Designing a minibinder against a cupin from Paracandidimonas soli

A histidine in a loop, flanked by proline and glycine, is the landmark of this site on the target, a quercetin dioxygenase-like cupin family protein from Paracandidimonas soli. Every binding outcome here is a prediction drawn from computed structures of target and binder together, with nothing measured.

Target sequence: MKSISKLLGILGLAALVPLAQAYDSSKGDFLLQADQLQWEASAKTQRQLVHEDSAYRVKTVRLRIPPNTDLPPHGVKNGYFIATVISGTLQVGFGKTFEDGGLKTLPPGGVFSHPDSQEHYARTGAEPVVLQVTIIEGEKPEQRHAH

Starting binder, 66 residues: SSEEDYKEMERMYRELEKLAKESKSEEVRKMAKEVISKMPFGALSRQEVKKKLEEVLKYKEENVEQ

Computed backbone of the complex, before any changes:
């Protein structure tokens, strides 16, 4: 006589959520429509790692910041980033301490970055904000003679 | 579910904040701050954050009791 309780022990696998998958450039051509993004939870935000190339140590993410959200000072250590506002209007400030008076308004199409010795903080108003962020981490290349 | 994943990320973020502010170990505070610095970018998946938090806690367990 087989216990029914053993069959109930498999329930956990039925709740699997598809994991977001970054595109690796070694797989060839890449194209992603905006409605194909697979958002996943992050701290205070949603994210999708949409593209990476491990040989160049580069990642591109889409970040969705909910309305009325403050993001604390942060930055890439030993690396580089550049961020573009895709939709909504971001307030962004530079520094390691969140200061309301340091916030600057950045509408869609706006771009920001800073050196890895610096940090930035951000705020959203009544609208969510979507950013695209490209991040490069690792040692700076040695200076080479360029043509 | 995505709601459960969000709650887990928030819980881990709050735990990392506590470690960064309150740990007696300078190295634990540094490790926690490094993870926190990347989370607002969305640069780390939930699994990556979980792994890094576990590494911080393991270091703390092995070094703070001494």
């Amino acid at each position: 006589m087989k216990s029914i309780s053993k069959l109930l022990g498999i329930l956990g696998l039925a709740a699997l959520v598809p994991l977001a998958q970054a595109y690796d450039s070694s797989k060839g051509d890449f194209l992603l429509q905006a409605d194909q993004l697979q958002w996943e939870a992050s701290a205070k935000t949603q994210r999708q790692l949409v593209h990476e190339d491990s040989a160049y140590r580069v990642k591109t993410v889409r970040l969705r910041i909910p309305p009325n959200t403050d993001l604390p000072p942060h930055g890439v250590k030993n690396g580089y980033f550049i961020a573009t506002v895709i939709s909504g209007t971001l307030q962004v400030g530079f520094g390691k301490t969140f200061e309301d008076g340091g916030l600057k308004t950045l509408p869609p199409g706006g771009v920001f970055s800073h050196p890895d010795s610096q940090e930035h903080y951000a705020r959203t108003g009544a609208e969510p904000v979507v950013l695209q962020v490209t991040i490069i981490e690792g040692e700076k290349p040695e200076q080479r003679h360029a043509h | 579910s995505s709601e459960e994943d969000y709650k887990e990320m928030e819980r881990m973020y709050r735990e990392l904040e506590k470690l960064a502010k309150e740990s007696k170990s300078e190295e634990v505070r540094k490790m926690a701050k490094e993870v926190i610095s990347k989370m607002p970018f969305g640069a780390l998946s939930r699994q990556e954050v979980k792994k890094k938090l576990e590494e911080v806690l393991k270091y703390k367990e092995e070094n703070v009791e001494q």

That histidine is the target's His74, and the binder's second helix rests against its loop. The binder's first helix lies along target residues Ala41 to Ala43, and the loop after its second helix meets target Arg47. Each step alters the current lead, the best design so far, and is compared with it.

Glutamate in place of Lys38, in the binder's second helix, is predicted to diminish binding. The lysine forms a salt bridge with target Glu137, while the variant cannot be placed with confidence. Bringing two negative charges together is the likely cause, and Lys38 stays.

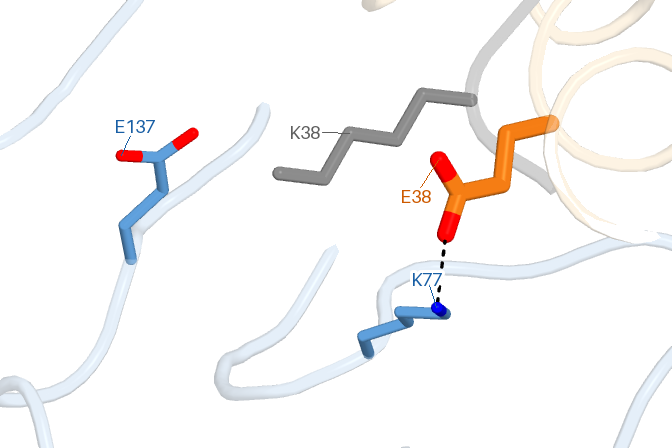
Glutamate in place of Lys38 near target Lys77 and Glu137, with the old side chain gray, the new one orange and target residues blue. The close-ups each come from a single predicted structure, whose polar contacts are dashed; only those that persist from model to model count as bonds in the text.

With isoleucine in place of Leu44 in the loop and histidine in place of Glu48 in the third helix, predicted affinity falls sharply. The originals only graze target Arg47 and Lys59, respectively, and the variant has no reliable pose. Losing an acid near Lys59 could matter, as could branching close to the loop's backbone. Neither substitution is kept.

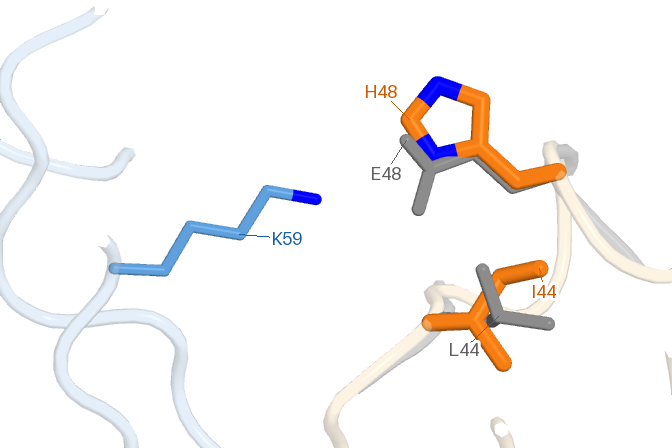
Histidine in place of Glu48 and isoleucine in place of Leu44, overlaid on the earlier pose with target Lys59.

Leucine in place of Phe41 in the second helix, with asparagine in place of Ser45 in the loop, is predicted to boost binding. The phenylalanine reaches target His74, Gly75, Val76, Phe81, His120 and Val133, whereas leucine meets just His74 and Gly75. Position 45 still only brushes target Glu40 and Arg47, but binder Ser37 gains a backbone hydrogen bond with target Gly75. A smaller side chain may let the helix settle better, though the two substitutions are not separated. Both enter the current lead.

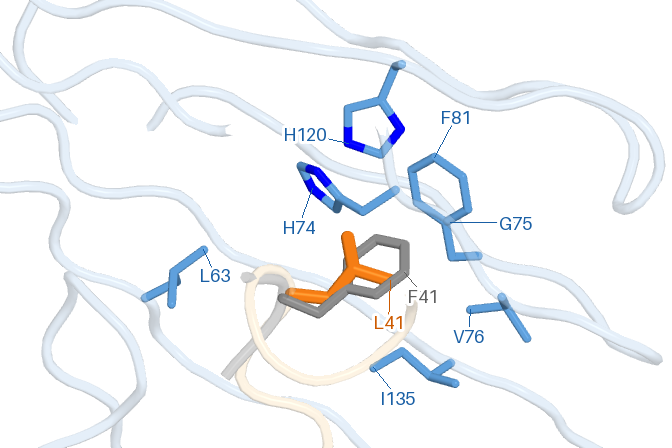
Leucine in place of Phe41 among target His74, Gly75, Val76, Phe81 and His120.

Predicted binding is essentially unchanged by histidine in place of Tyr13, in the first helix, plus glycine in place of Ser37, in the second. Histidine gives up the tyrosine's packing on target Ala43. Glycine keeps the backbone bond to target Gly75 but lacks the serine's additional hydrogen bond, and binder Leu41 loses touch with Gly75. These contacts seem dispensable here, but the current lead stands.

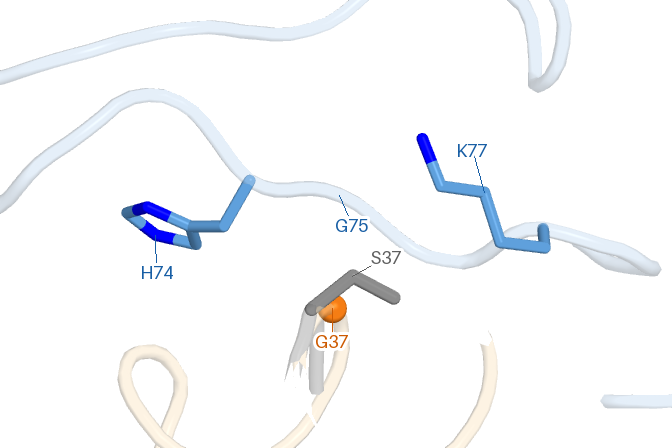
Glycine in place of Ser37 beside target His74, Gly75 and Lys77.

Aspartate in place of Ser37 is predicted to be severely damaging and is dropped. No trustworthy pose replaces the serine's bonds to target Gly75. Since glycine passes here, the trouble is probably a charged group pressed against the target's backbone, rather than the missing hydroxyl.

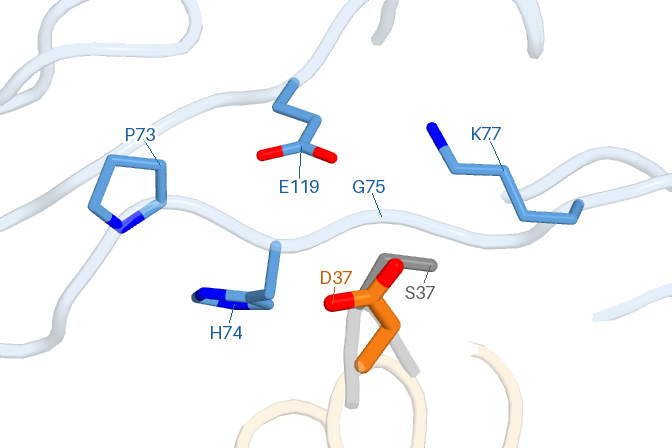
Aspartate in place of Ser37 near target Pro73, His74, Gly75 and Glu119.

The next step puts aspartate in place of Glu34, in the second helix, and glutamate in place of Leu44, and predicted binding is greatly reduced. Glu34 rests on target Lys77, and Leu44 skims target Ser42, Arg47 and Lys59. The variant's placement is uncertain, so shorter reach at 34 and a new charge at 44 both remain suspects. Both are discarded.

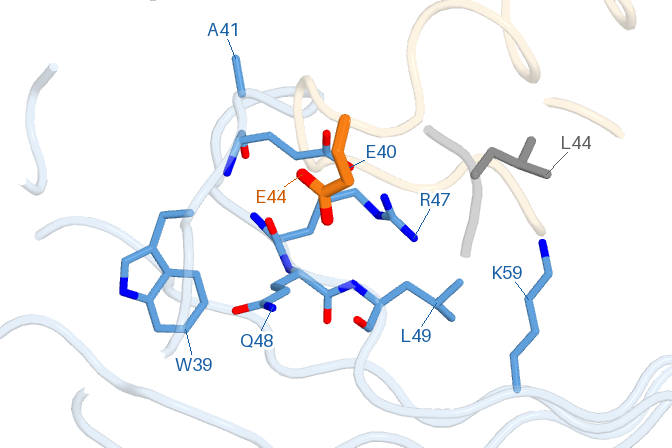
Glutamate in place of Leu44, overlaid on the earlier pose near target Glu40, Arg47 and Lys59.

In the first helix, leucine in place of Tyr6 and phenylalanine in place of Tyr13 are together predicted to impair binding. They still pack against target Ala41 and Ala43, respectively, and binder Leu41 adds a contact with target Val76. The contacts do not explain the decline, and both tyrosines stay.

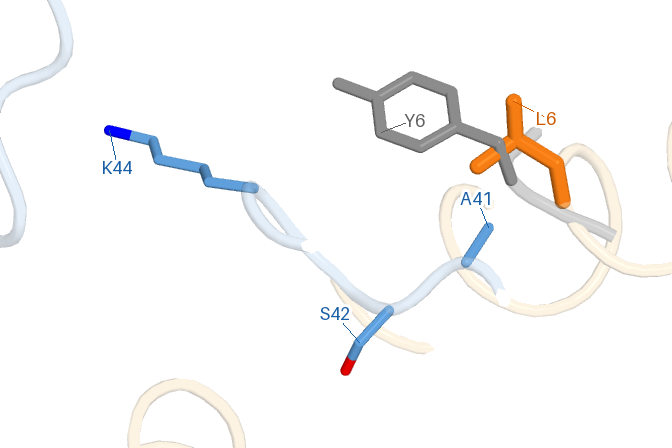
Leucine in place of Tyr6 beside target Ala41, Ser42 and Lys44.

Predicted affinity rises with arginine in place of Ile36 and leucine in place of Pro40, both in the second helix. Isoleucine has no lasting contact, while arginine hydrogen-bonds to the backbone of target Pro73. Leucine extends the proline's packing on target His74 to Pro72, plausibly a good match of nonpolar surfaces. Elsewhere, binder Tyr6 gains target Gln46, binder Met9 gains target Ala41, and binder Lys33 pairs with target Glu119, while Ser37's backbone bond and Leu41's packing with target Gly75 disappear. Both substitutions are carried forward.

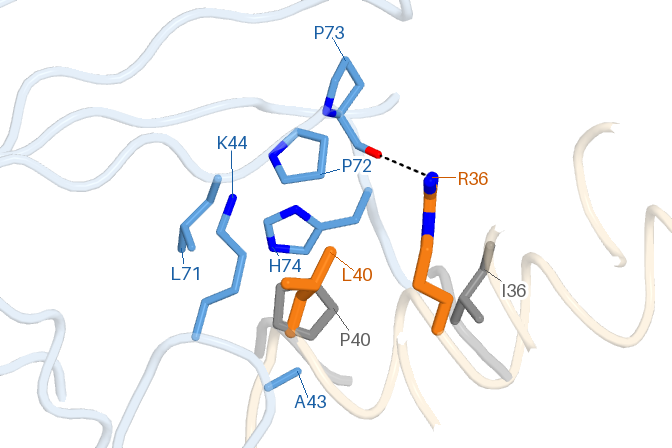
Leucine in place of Pro40 and arginine in place of Ile36 near target Leu71, Pro72, Pro73 and His74.

Valine in place of Gly42, in the binder's loop, is predicted to impair binding severely. The glycine's backbone hydrogen-bonds to target Arg47, and the valine variant finds no convincing pose. A branched side chain probably lacks room or cannot follow the turn, so glycine remains.

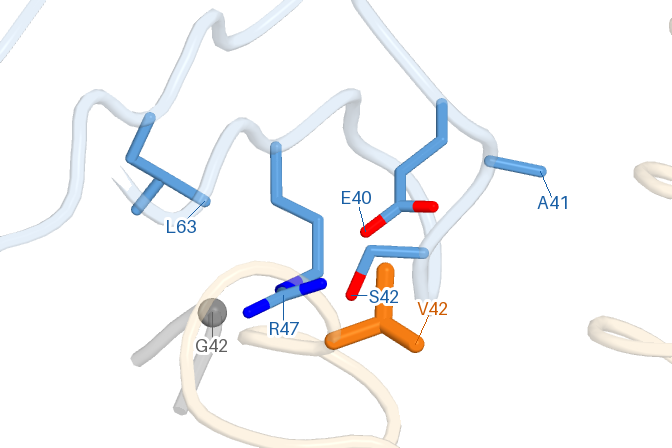
Valine in place of Gly42, overlaid on the earlier pose near target Ser42, Arg47 and Leu63.

Asparagine in place of Lys33, in the second helix, is predicted to be advantageous. The salt bridge with target Glu119 dwindles to a faint touch, while binder Leu41 regains target Gly75. An exposed salt bridge can be worth little, and releasing it may let the helix sit better. Asn33 joins the current lead.

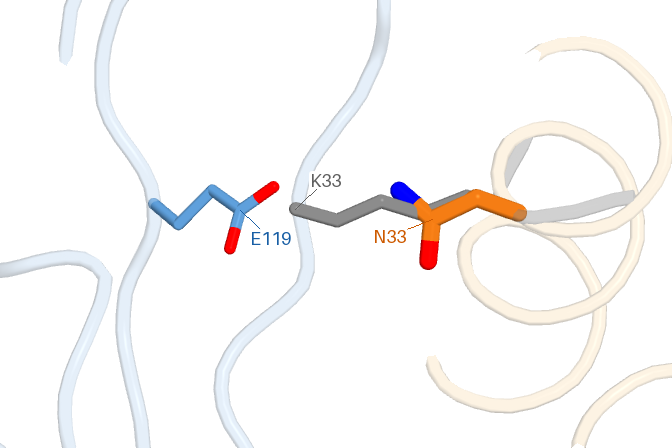
Asparagine in place of Lys33 opposite target Glu119.

With glutamine in place of Leu41 and histidine in place of Leu44, predicted binding is reduced. Leu41 covers target His74, Gly75 and Val76, but glutamine keeps only His74. His44 preserves the backbone bond to target Arg47. A polar amide may suit the largely nonpolar spot at 41 poorly, although the histidine could contribute. Both leucines stay.

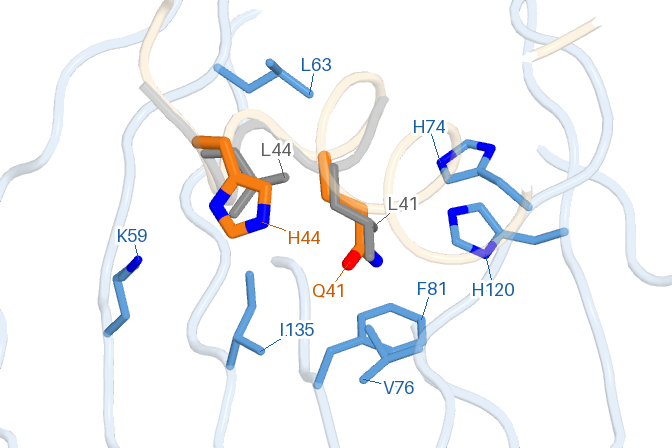
Glutamine in place of Leu41 and histidine in place of Leu44 near target Lys59, His74, Val76 and Phe81.

Glutamate in place of Asp5, in the first helix, with valine in place of Arg36 is predicted to be tolerated, without gain. Either acid barely reaches target Ala41. Valine loses the bond to target Pro73, and binder Ser37 comes off target His74. This suggests that Leu40 matters more than Arg36 in their shared improvement. The current lead is retained.

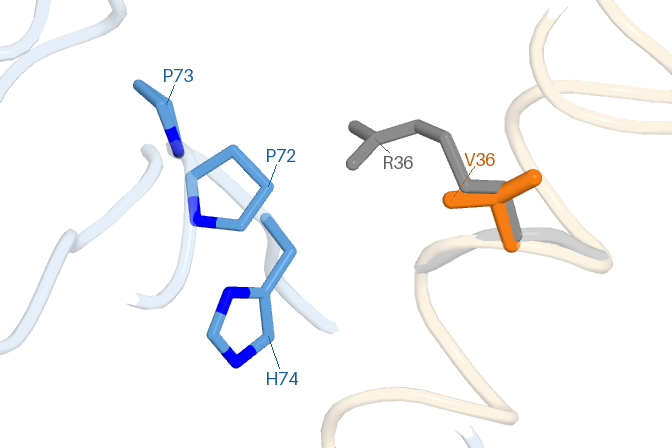
Valine in place of Arg36 beside target Pro72, Pro73 and His74.

Predicted affinity falls steeply with phenylalanine in place of Leu40 and leucine in place of Asn45. The ring adds target Ala43 and Leu71 to Pro72 and His74, but binder Arg36 loses target Pro73, and position 45 no longer brushes target Glu40. The ring may wedge the helix away, or the loop may prefer a polar residue. The pair is set aside.

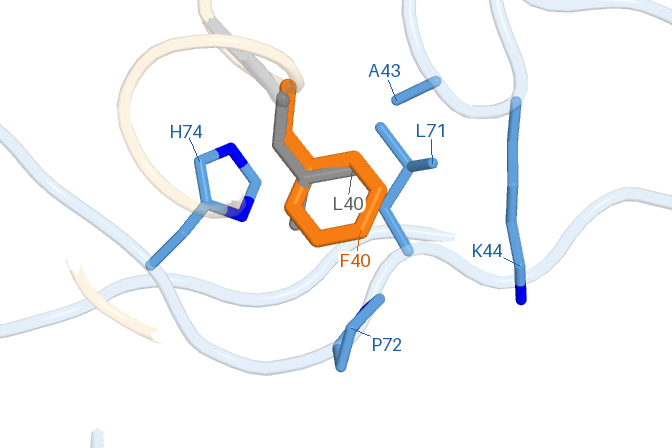
Phenylalanine in place of Leu40 among target Ala43, Leu71, Pro72 and His74.

Asparagine in place of Leu40 with valine in place of Leu44 is predicted to diminish binding greatly. Asparagine touches target His74 but not Pro72, and Arg36's bond to target Pro73 again goes. Val44 keeps the backbone bond to target Arg47. Lost nonpolar packing is a plausible cause, though valine may share the blame, and neither is adopted.

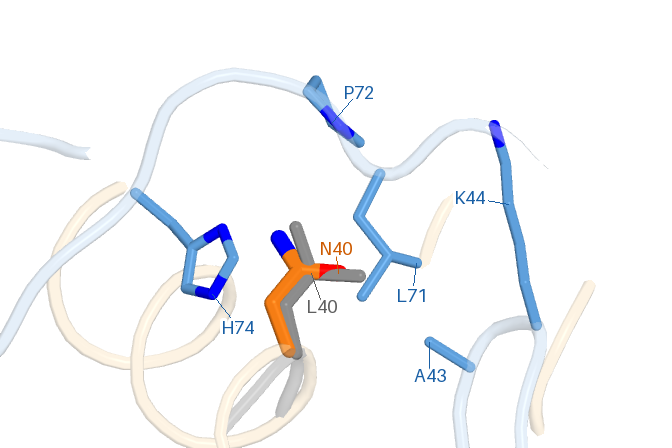
Asparagine in place of Leu40 near target Leu71, Pro72 and His74.

Combining tryptophan in place of Leu40 with glycine in place of the loop's Ala43 is predicted to be highly damaging. Leu40 packs on target Pro72 and His74, and binder Ala43 makes a backbone bond to target Lys59, but the variant has no dependable pose. Excess bulk or a floppier loop could be responsible. The current lead holds.

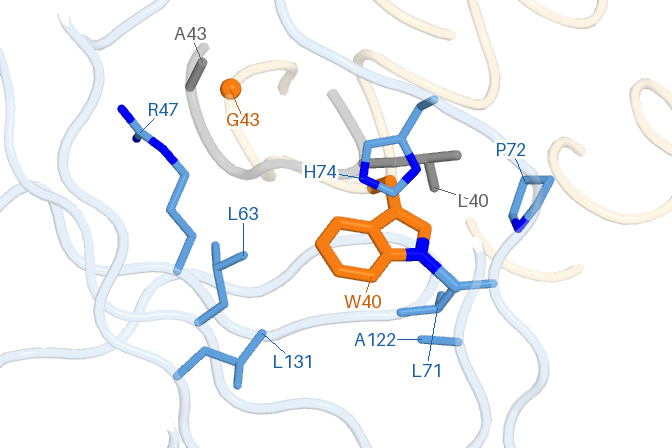
Tryptophan in place of Leu40 and glycine in place of binder Ala43, with target Arg47, Leu71, Pro72 and His74.

Arginine in place of Lys7, in the first helix, leaves predicted binding about the same. Neither keeps contact with the target and both are positive, so little effect is expected. Lysine stays.

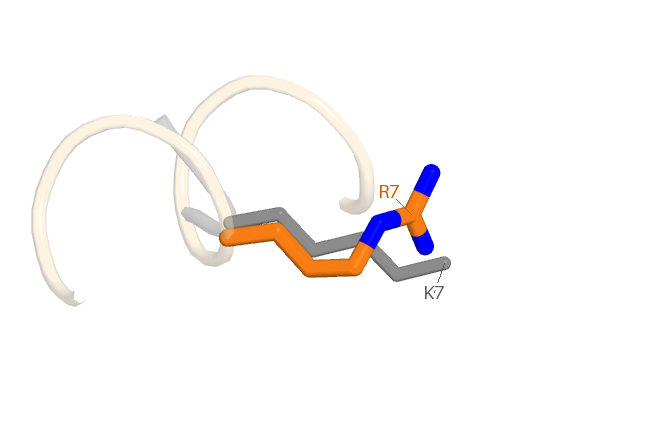
Arginine in place of Lys7, with no target residue close enough to draw.

Alanine in place of Tyr6 is predicted to be tolerated. Packing on target Ala41 fades to a slight touch, so the ring apparently contributes little. With nothing gained, tyrosine remains.

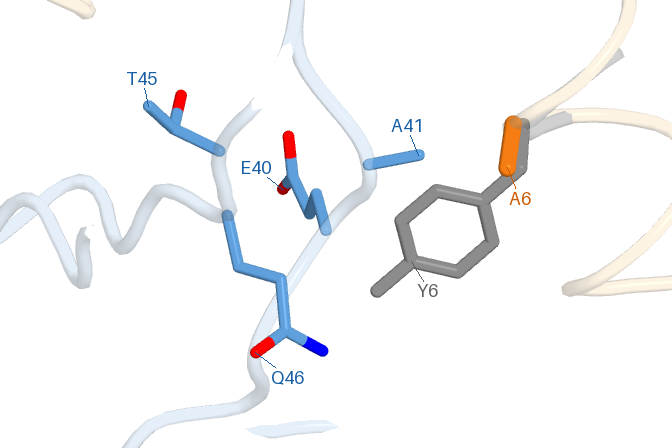
Alanine in place of Tyr6 near target Glu40, Ala41 and Gln46.

Predicted binding is about unchanged with tyrosine in place of Glu34. It keeps the packing on target Lys77 and adds a hydrogen bond to target Glu137, perhaps only offsetting the lost attraction between acid and lysine. It is not taken up.

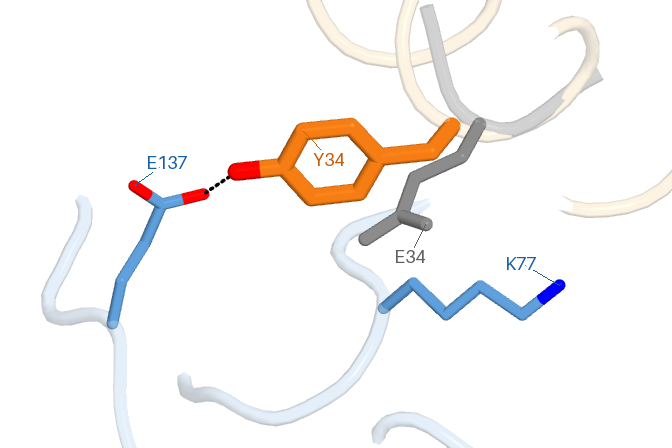
Tyrosine in place of Glu34 with target Lys77 and Glu137.

The best design overall carries Asn33, Arg36, Leu40, Leu41 and Asn45. Its interface is confidently modeled, and its predicted binding is much improved over the start.

Final binder: SSEEDYKEMERMYRELEKLAKESKSEEVRKMANEVRSKMLLGALNRQEVKKKLEEVLKYKEENVEQ

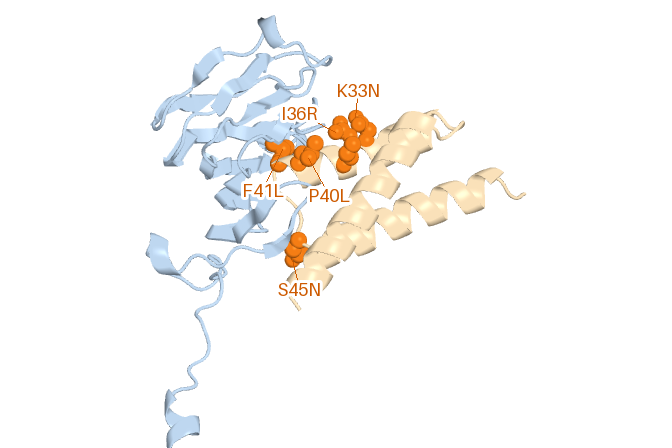
The whole final complex, with the target pale blue, the binder pale orange and side chains that differ from the start as orange spheres.

The predictions favor an interface carried by the end of the binder's second helix and the following loop. They favor medium-sized nonpolar side chains, here leucines, at binder positions 40 and 41 against target Pro72 and His74 to Val76, a positive charge at 38 for target Glu137, a small uncharged residue at 37, and asparagine over lysine at 33. In the loop, they favor keeping Gly42, Ala43 and Leu44, whose backbones bond to target Arg47 and Lys59, with binder Glu48 also pairing with Lys59. Binder positions 5, 6, 7, 34 and 36 accept at least some change.

The clearest things to avoid are acids at 37 or 38 and valine at 42. Aromatic or polar residues at 40, glutamine at 41 and replacements at 44 also look unfavorable, though each is tested only alongside another substitution. Extra contacts alone do not reliably raise predicted affinity at this site.